The target is an HTH domain-containing protein from Staphylococcaceae: MDRAFRILTIYNRLLQNKSVNKQQLTLELNTSPRTIQRDIDDIRNFLYESKSWISTPKEITYDYKSESYKLEQDKSENMYFMYDILTGLYLRTPKLSRYFYQYLKLLILKHHSDNQDRLLKYLKCFETNINQE

The starting design is a 93-residue minibinder: SRRRRFRFRQQFFFMGRAFVIARDPNGRPVVFVKPFDPNEPLIENPIVEEPDGLEFRERIRVGGVTYRLFMPPGMRLSRRQRRTLRQFARRLQ

The predicted pose of the binder on its target:
């Protein structure tokens, strides 16, 4: 099975079923888990690069419990933006003031996103740079 | 078959990629790059196992320290992603 046909088959199954098991893909497509992961990463890159011109952007996530890839609506576009902002703030600010850190924390809490806990944990990764003011 | 274990130093996300800066068992720095997965948990363990599906791509030098960069086959980083990675690496030094 050639690579282009394999990738289109995986993507079409994700479109139809929303979820596809990694091991089932390797058996049905007669290929390795590494090849499946590479194909999924190629589809992820396509979905990411096309976000600006697709009206309902999608993303592929992986569920560790079911060992399955899932195609979900990309509600996390704002979440990606928040991660990029936090990353940029960390790099531009050698030390965050305690006031500004608590303001960012409060801002995350007020927006009530499904990713609130993960954004708070990510902000916490930079806690060692907080000024003790 | 036995996965190498790396000492975690830093995780960050930028422009749809997840970056992990770590050290191998001999203390040599490495960088793992994957697509960002919003459902993958943040690293909370000081020890990280070698990720699946990554291959060595290149060495990058930051502040006199050489990092071995690993990412999925076919993935490329933009200039902005590379700049951000270099900034994090320098900060850890």
């Amino acid at each position: 099975m050639d690579r282009a046909f394999r990738i289109l088959t995986i993507y079409n199954r994700l479109l139809q079923n929303k979820s596809v098991n990694k091991q089932q893909l390797t058996l049905e497509l007669n290929t390795s888990p590494r090849t499946i992961q590479r194909d999924i990463d190629d589809i992820r890159n396509f979905l990411y690069e096309s976000k600006s011109w697709i009206s309902t952007p999608k993303e592929i996530t992986y569920d560790y419990k079911s060992e399955s890839y899932k195609l979900e609506q990309d509600k996390s576009e704002n979440m990606y933006f928040m991660y990029d902002i936090l990353t940029g703030l960390y790099l531009r600010t050698p030390k965050l003031s305690r006031y500004f850190y608590q303001y960012l924390k409060l801002l995350i809490l007020k927006h009530h996103s499904d990713n609130q806990d993960r954004l708070l944990k990510y902000l916490k990764c930079f806690e060692t740079n907080i000024n003790q003011e | 078959s036995r996965r190498r274990r790396f000492r975690f130093r830093q995780q960050f996300f930028f422009m749809g990629r997840a970056f992990v800066i770590a050290r191998d068992p001999n203390g040599r720095p490495v960088v793992f790059v994957k697509p960002f997965d919003p459902n993958e948990p943040l690293i909370e363990n000081p020890i990280v196992e070698e990720p699946d599906g990554l291959e060595f791509r290149e060495r990058i030098r930051v502040g006199g320290v050489t990092y071995r960069l690993f990412m999925p086959p076919g993935m490329r980083l933009s200039r902005r992603q590379r700049r951000t990675l270099r900034q994090f690496a320098r900060r850890l030094q």

The site lies mainly on the target's helices. The binder's first strand, through Phe13 and Phe14, meets target Tyr83, Asp84, Thr87 and Tyr122. The binder loop from Phe36 to Glu44 reaches target Met79, Tyr80, Tyr83, Arg118, Lys121 and Tyr122, while its helix lays Phe88 against target Thr87, Tyr90, Leu91 and Phe126. Every structure and binding outcome here is a computational prediction, not a measurement. Each design adds mutations to the incumbent, the best design so far, and is compared with it.

Q11N + Q87V underperforms the starting design in silico. On the binder's first strand, Asn11 only grazes the target near Tyr122, much as Gln11 does, and on the helix Val87 keeps the packing of Gln87 against target Leu91. The pose shifts and binder Phe36 leaves target Met79, but the contacts do not show which mutation is responsible.

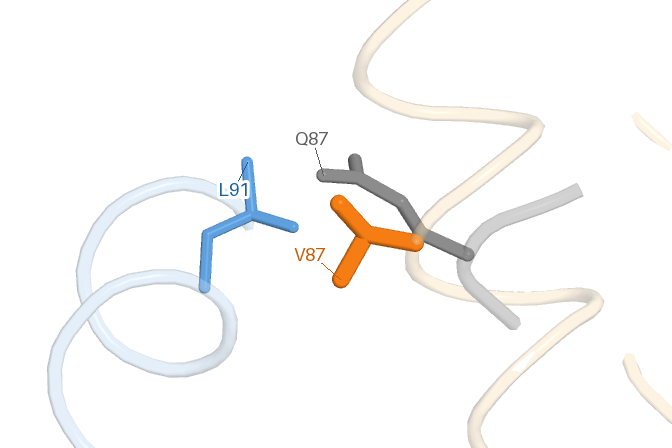
Q87V beside target Leu91, with the old side chain in gray, the new one in orange and target residues in blue. The close-ups each come from a single predicted structure, whose polar contacts are dashed; the text counts only contacts that most of the models share.

F13W + N39Y also underperforms in silico. Binder Trp13 retains the packing on target Tyr83 and Tyr122 and the backbone hydrogen bonds to Thr87 and Tyr122. In the binder loop, Tyr39 remains as marginal as Asn39. The larger rings add little, and the contacts leave the decline unexplained.

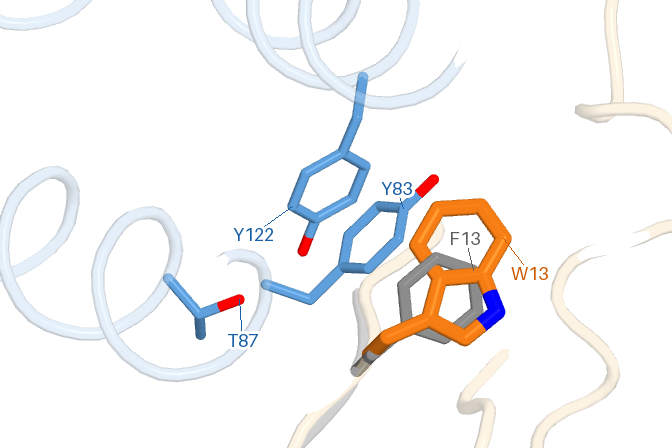
F13W with target Tyr83, Thr87 and Tyr122.

F14S + G16V underperforms by a wide margin in silico and yields no reliable pose. Serine removes the strand's ring that packs on target Asp84, while valine puts a branched side chain in the following turn, near target Tyr48. Either the lost packing or the loss of glycine's backbone freedom could be the cause.

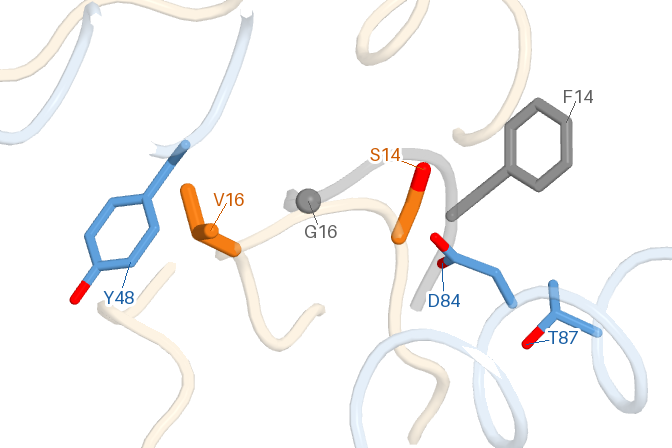
G16V and F14S with target Tyr48, Asp84 and Thr87.

R17I + P35Y performs on a par with the incumbent in silico. On the binder's second strand, Ile17 gives up a faint contact with target Asn45. On the third, Tyr35 reaches a surface that proline does not steadily touch, packing on target Asp41, Arg44, Asn45 and Tyr48 and hydrogen bonding to Asn45. A broader interface brings no net gain here, and the pair is not kept.

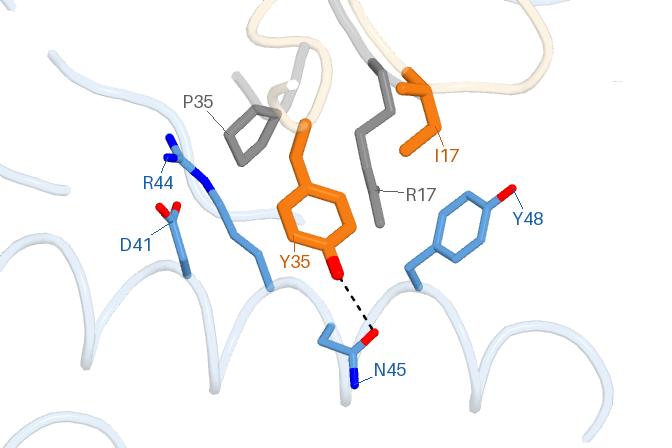
P35Y and R17I with target Asp41, Arg44, Asn45 and Tyr48.

With F36E + R91Y, the design heavily underperforms in silico, and no dependable complex emerges. In the incumbent, binder Phe36 packs on target Met79, Tyr80 and Tyr83, a nonpolar and aromatic patch that probably suits a carboxylate poorly. Tyrosine also replaces the helix arginine that packs on target Tyr90 and hydrogen bonds to its backbone, so the two effects cannot be separated.

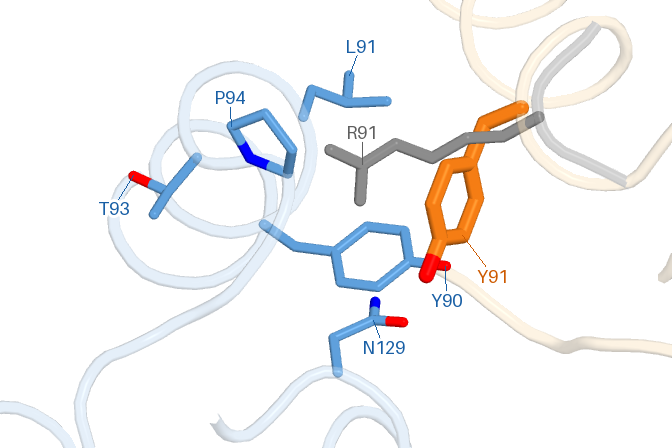
R91Y, laid onto the earlier design's pose, with target Tyr90, Leu91, Thr93, Pro94 and Asn129.

R17Q + E55N matches the incumbent in silico. Binder Arg17 and Glu55, both on strands, only brush target Asn45 and Arg34 respectively, and their neutral replacements make no lasting contact. Although the pose moves, neither charge seems to contribute much at this stage.

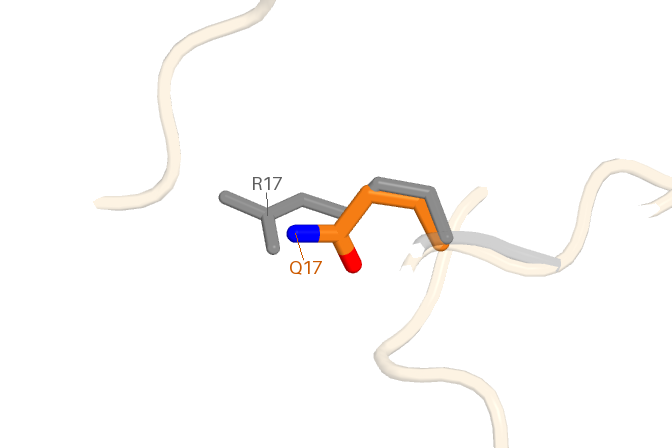
R17Q, with the old binder laid onto the new pose and no target residue near enough to draw.

E55Q + P73E leaves performance in silico essentially unchanged. Binder Gln55 loses the slight touch on target Arg34, and loop position 73 has no stable target contact as either proline or glutamate. The starting design remains the incumbent.

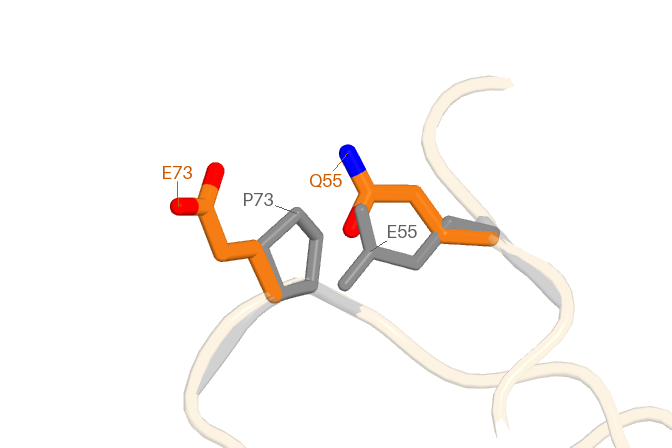
P73E and E55Q, with the old binder laid onto the new pose and no target residue near enough to draw.

E40Q + L42M also comes out level in silico. In the binder loop, Gln40 keeps the backbone hydrogen bond with target Arg118, which evidently does not require an acidic side chain. Met42 packs on target Lys121 and Tyr122 as leucine does, consistent with their similar size and hydrophobicity.

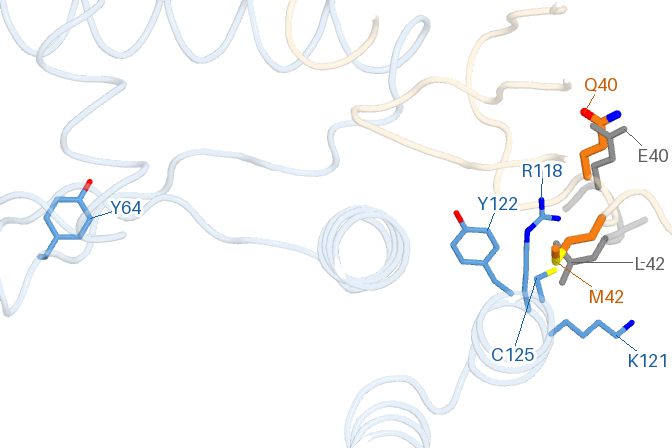
L42M and E40Q with target Tyr64, Arg118, Lys121, Tyr122 and Cys125.

P73R + R91L outperforms the starting design in silico and becomes the incumbent. Binder Arg73 forms a salt bridge with target Asp42 and packs on target Arg3, despite their like charges. A long, positive side chain apparently finds a partner that proline and glutamate cannot use. Binder Leu91 keeps the packing on target Tyr90 but gives up the hydrogen bond to its backbone.

Elsewhere, binder Arg17 now packs on target Tyr48, Asp37 packs on target Thr61, and Asn39 hydrogen bonds to the backbone of target Tyr62, while binder Phe36 leaves target Met79. The salt bridge is a plausible source of the gain, though neither mutation is tested alone.

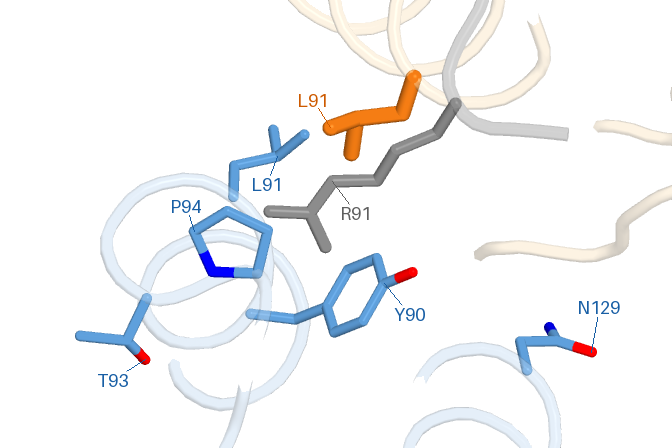
R91L with target Tyr90, Leu91, Thr93, Pro94 and Asn129.

R9L + Q10E underperforms the new incumbent in silico. Both positions lie on the binder's first strand, where residue 9 makes no persistent target contact and residue 10 only skims target Phe126, before and after. The pair makes the binder less positive, but the contacts offer no explanation.

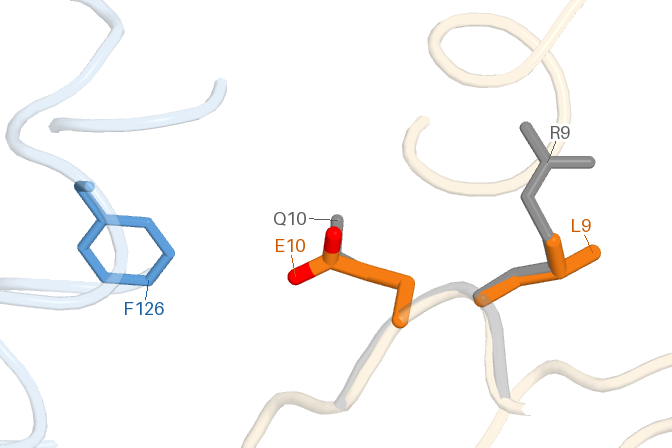
Q10E and R9L near target Phe126, with the old binder laid onto the new pose.

F88M + L92I, both on the binder helix, underperforms in silico. Met88 still packs on target Tyr90 and Leu91 but loses Thr87, while position 92 stays out of steady contact. Binder Asp37 and Pro38 also lose their hold on the target strand at Thr61 and Tyr62. A flexible methionine may fill the helical surface less completely than a flat ring.

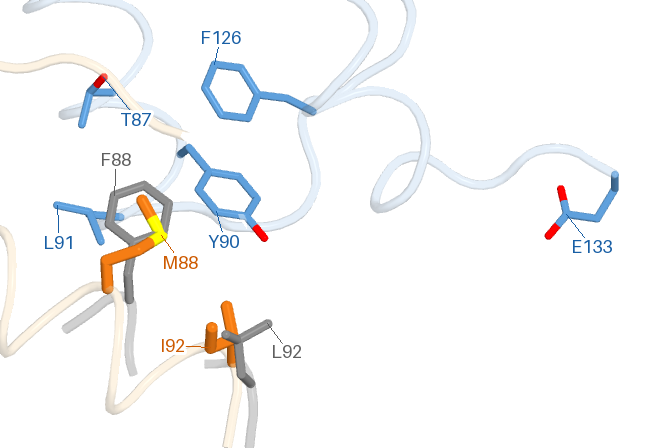
F88M and L92I with target Thr87, Tyr90, Leu91, Phe126 and Glu133.

In silico, E40H + L42W underperforms substantially. Binder Glu40 is only weakly engaged in the incumbent, whereas His40 packs on target Tyr62 and Tyr64 and hydrogen bonds to Tyr64. Trp42, however, loses leucine's packing on target Lys121 and Tyr122, and binder Asp37 leaves the target strand. Since methionine is tolerated at position 42, the indole may simply be too bulky, although histidine could also be displacing the loop.

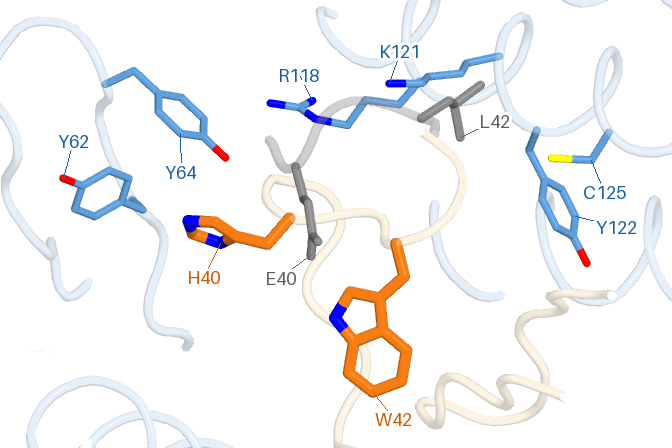
E40H and L42W with target Tyr62, Tyr64, Arg118, Lys121, Tyr122 and Cys125.

Q10F + F88V markedly underperforms in silico. Binder Phe10 turns a glancing contact with target Phe126 into packing, but Val88 touches only target Leu91, losing Thr87 and Tyr90. Binder Pro35, Asp37 and Pro38 shed contacts too. Valine is probably too short to span the patch, and it is also less favorable in a helix.

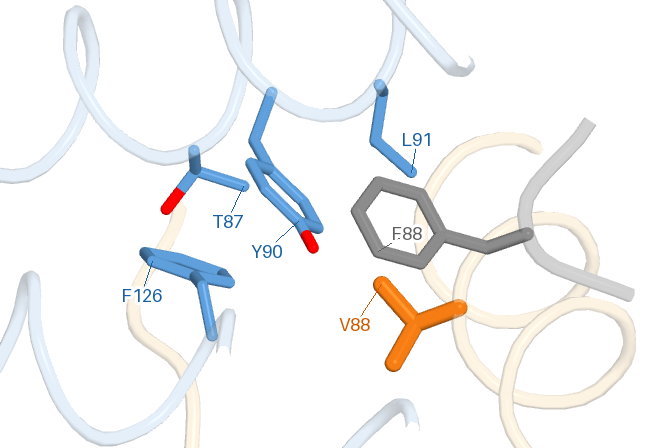
F88V with target Thr87, Tyr90, Leu91 and Phe126.

R73P + F88V likewise underperforms by a large margin in silico. Restoring the binder's proline removes the salt bridge to target Asp42, and Val88 again retains only target Leu91. The pose shifts, with binder Arg17 leaving target Tyr48 and binder Pro35 leaving target Asp41 and Arg44. Two large declines sharing F88V cast suspicion on it, without isolating it.

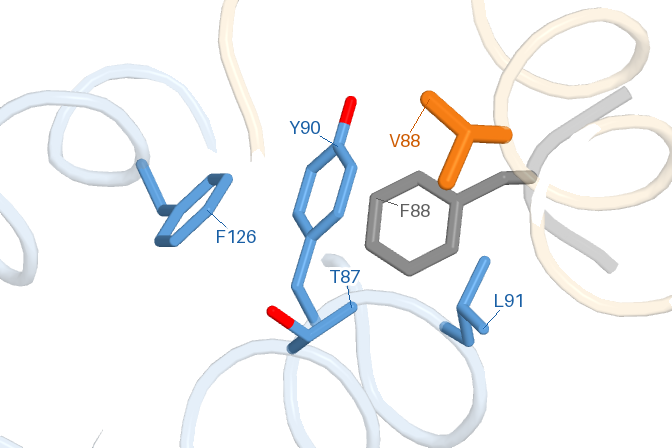
F88V, from the design that also carries R73P, with target Thr87, Tyr90, Leu91 and Phe126.

F36Y + L91K outperforms the incumbent in silico and takes its place, with Arg73 carried forward. Binder Tyr36 preserves the ring packing on target Tyr80 and Tyr83 and adds hydrogen bonds to Tyr83 and Arg118. The hydroxyl seems well suited to an aromatic patch with polar groups at its edge. Binder Lys91 packs on target Tyr90, as arginine and leucine do, presumably through its aliphatic stem. Binder Asn39 also gains packing on target Tyr62, and Arg73 on target Arg38. The new hydrogen bonds suggest a reason for the gain, but lysine may share the credit.

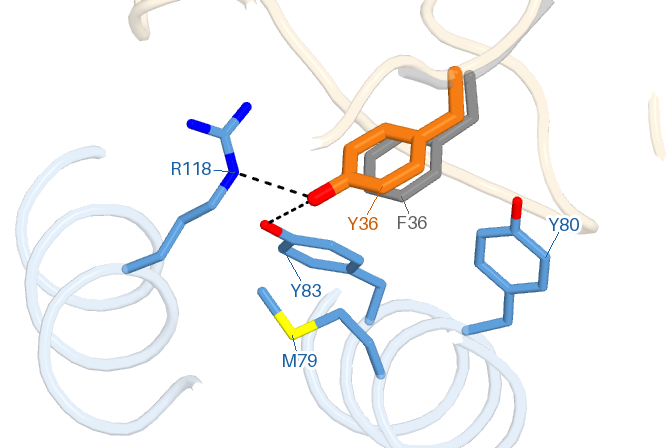
F36Y with target Met79, Tyr80, Tyr83 and Arg118.

R17W + Q87T falls far behind in silico, underperforming the incumbent. By now binder Arg17 hydrogen bonds to target Asn45, packs on Tyr48 and forms a salt bridge with Glu49, and tryptophan keeps none of this. Binder Thr87 still packs on target Leu91, but the pose shifts and binder Asp37 loses target Arg44, Thr61 and Tyr62. Arg17 is replaceable in the starting design, so it may matter only once it is engaged. Tryptophan's bulk or the branched threonine in the helix could also contribute.

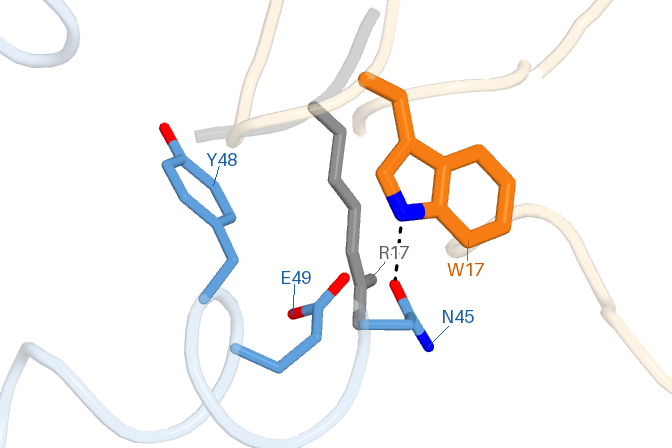
R17W with target Asn45, Tyr48 and Glu49.

F12H + R73I severely underperforms in silico, with no trustworthy pose. In the incumbent, binder Arg73 forms salt bridges with target Asp39 and Asp42, amid target Arg3, Arg6 and Arg38, and isoleucine cannot make such pairs. Binder Phe12, on the first strand, only grazes target Thr87 and Tyr122, although histidine there might disturb the binder's own packing. The lost salt bridges are the more visible explanation.

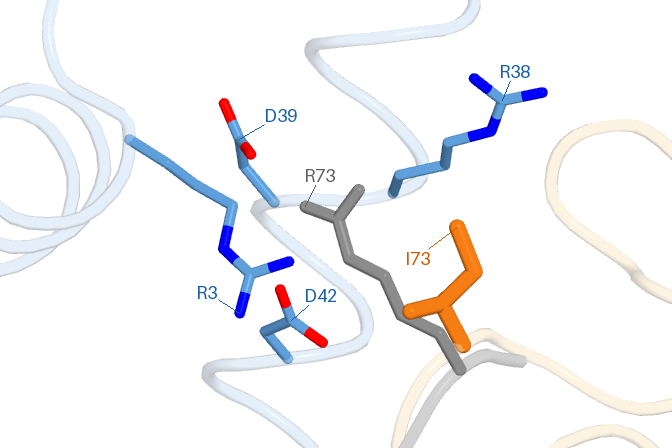
R73I, laid onto the earlier design's pose, with target Arg3, Arg38, Asp39 and Asp42.

The best design overall carries F36Y + P73R + R91K relative to the start, far outperforms it in silico, and has a confidently predicted interface: SRRRRFRFRQQFFFMGRAFVIARDPNGRPVVFVKPYDPNEPLIENPIVEEPDGLEFRERIRVGGVTYRLFMPRGMRLSRRQRRTLRQFARKLQ

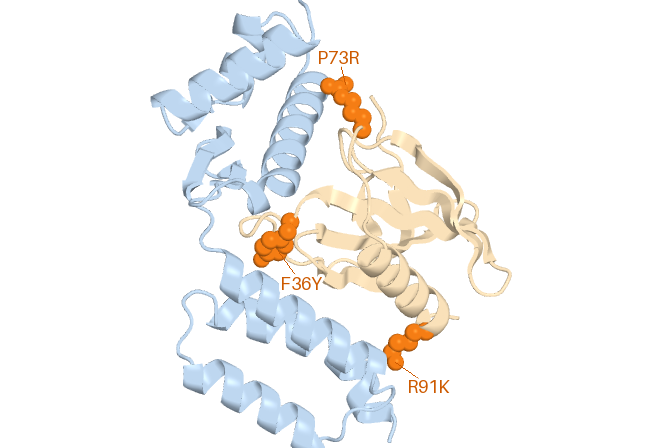
The whole final complex, with the target in pale blue, the binder in pale orange and the side chains that differ from the start as orange spheres.

For this target, the predictions favor aromatic packing on its helices, supported by well-placed charges. Binder Phe13 and Phe14 lie against target Tyr83, Tyr122 and Asp84, and Phe88 spans target Thr87, Tyr90 and Leu91. Position 36 appears to need a ring against target Tyr80 and Tyr83, with tyrosine adding hydrogen bonds. Position 42 suits a medium-sized hydrophobic residue, leucine or methionine, and position 91 a side chain whose aliphatic portion can rest on target Tyr90.

On the polar side, the models favor binder Arg73 facing target Asp39 and Asp42 and, in the resulting pose, Arg17 facing target Glu49. Binder Asp37 and Asn39 hold the target strand around Thr61 and Tyr62, a grip that loosens in several underperforming designs.

The predictions argue against shrinking the rings at binder positions 14 and 88, placing an acid at 36, putting tryptophan at 13 or 42, branching the side chain at 16 or 87, or removing the engaged arginines. Each of these cautions comes from paired mutations and remains an inference. Extra contacts alone do not secure better predicted binding, particularly when established ones are lost.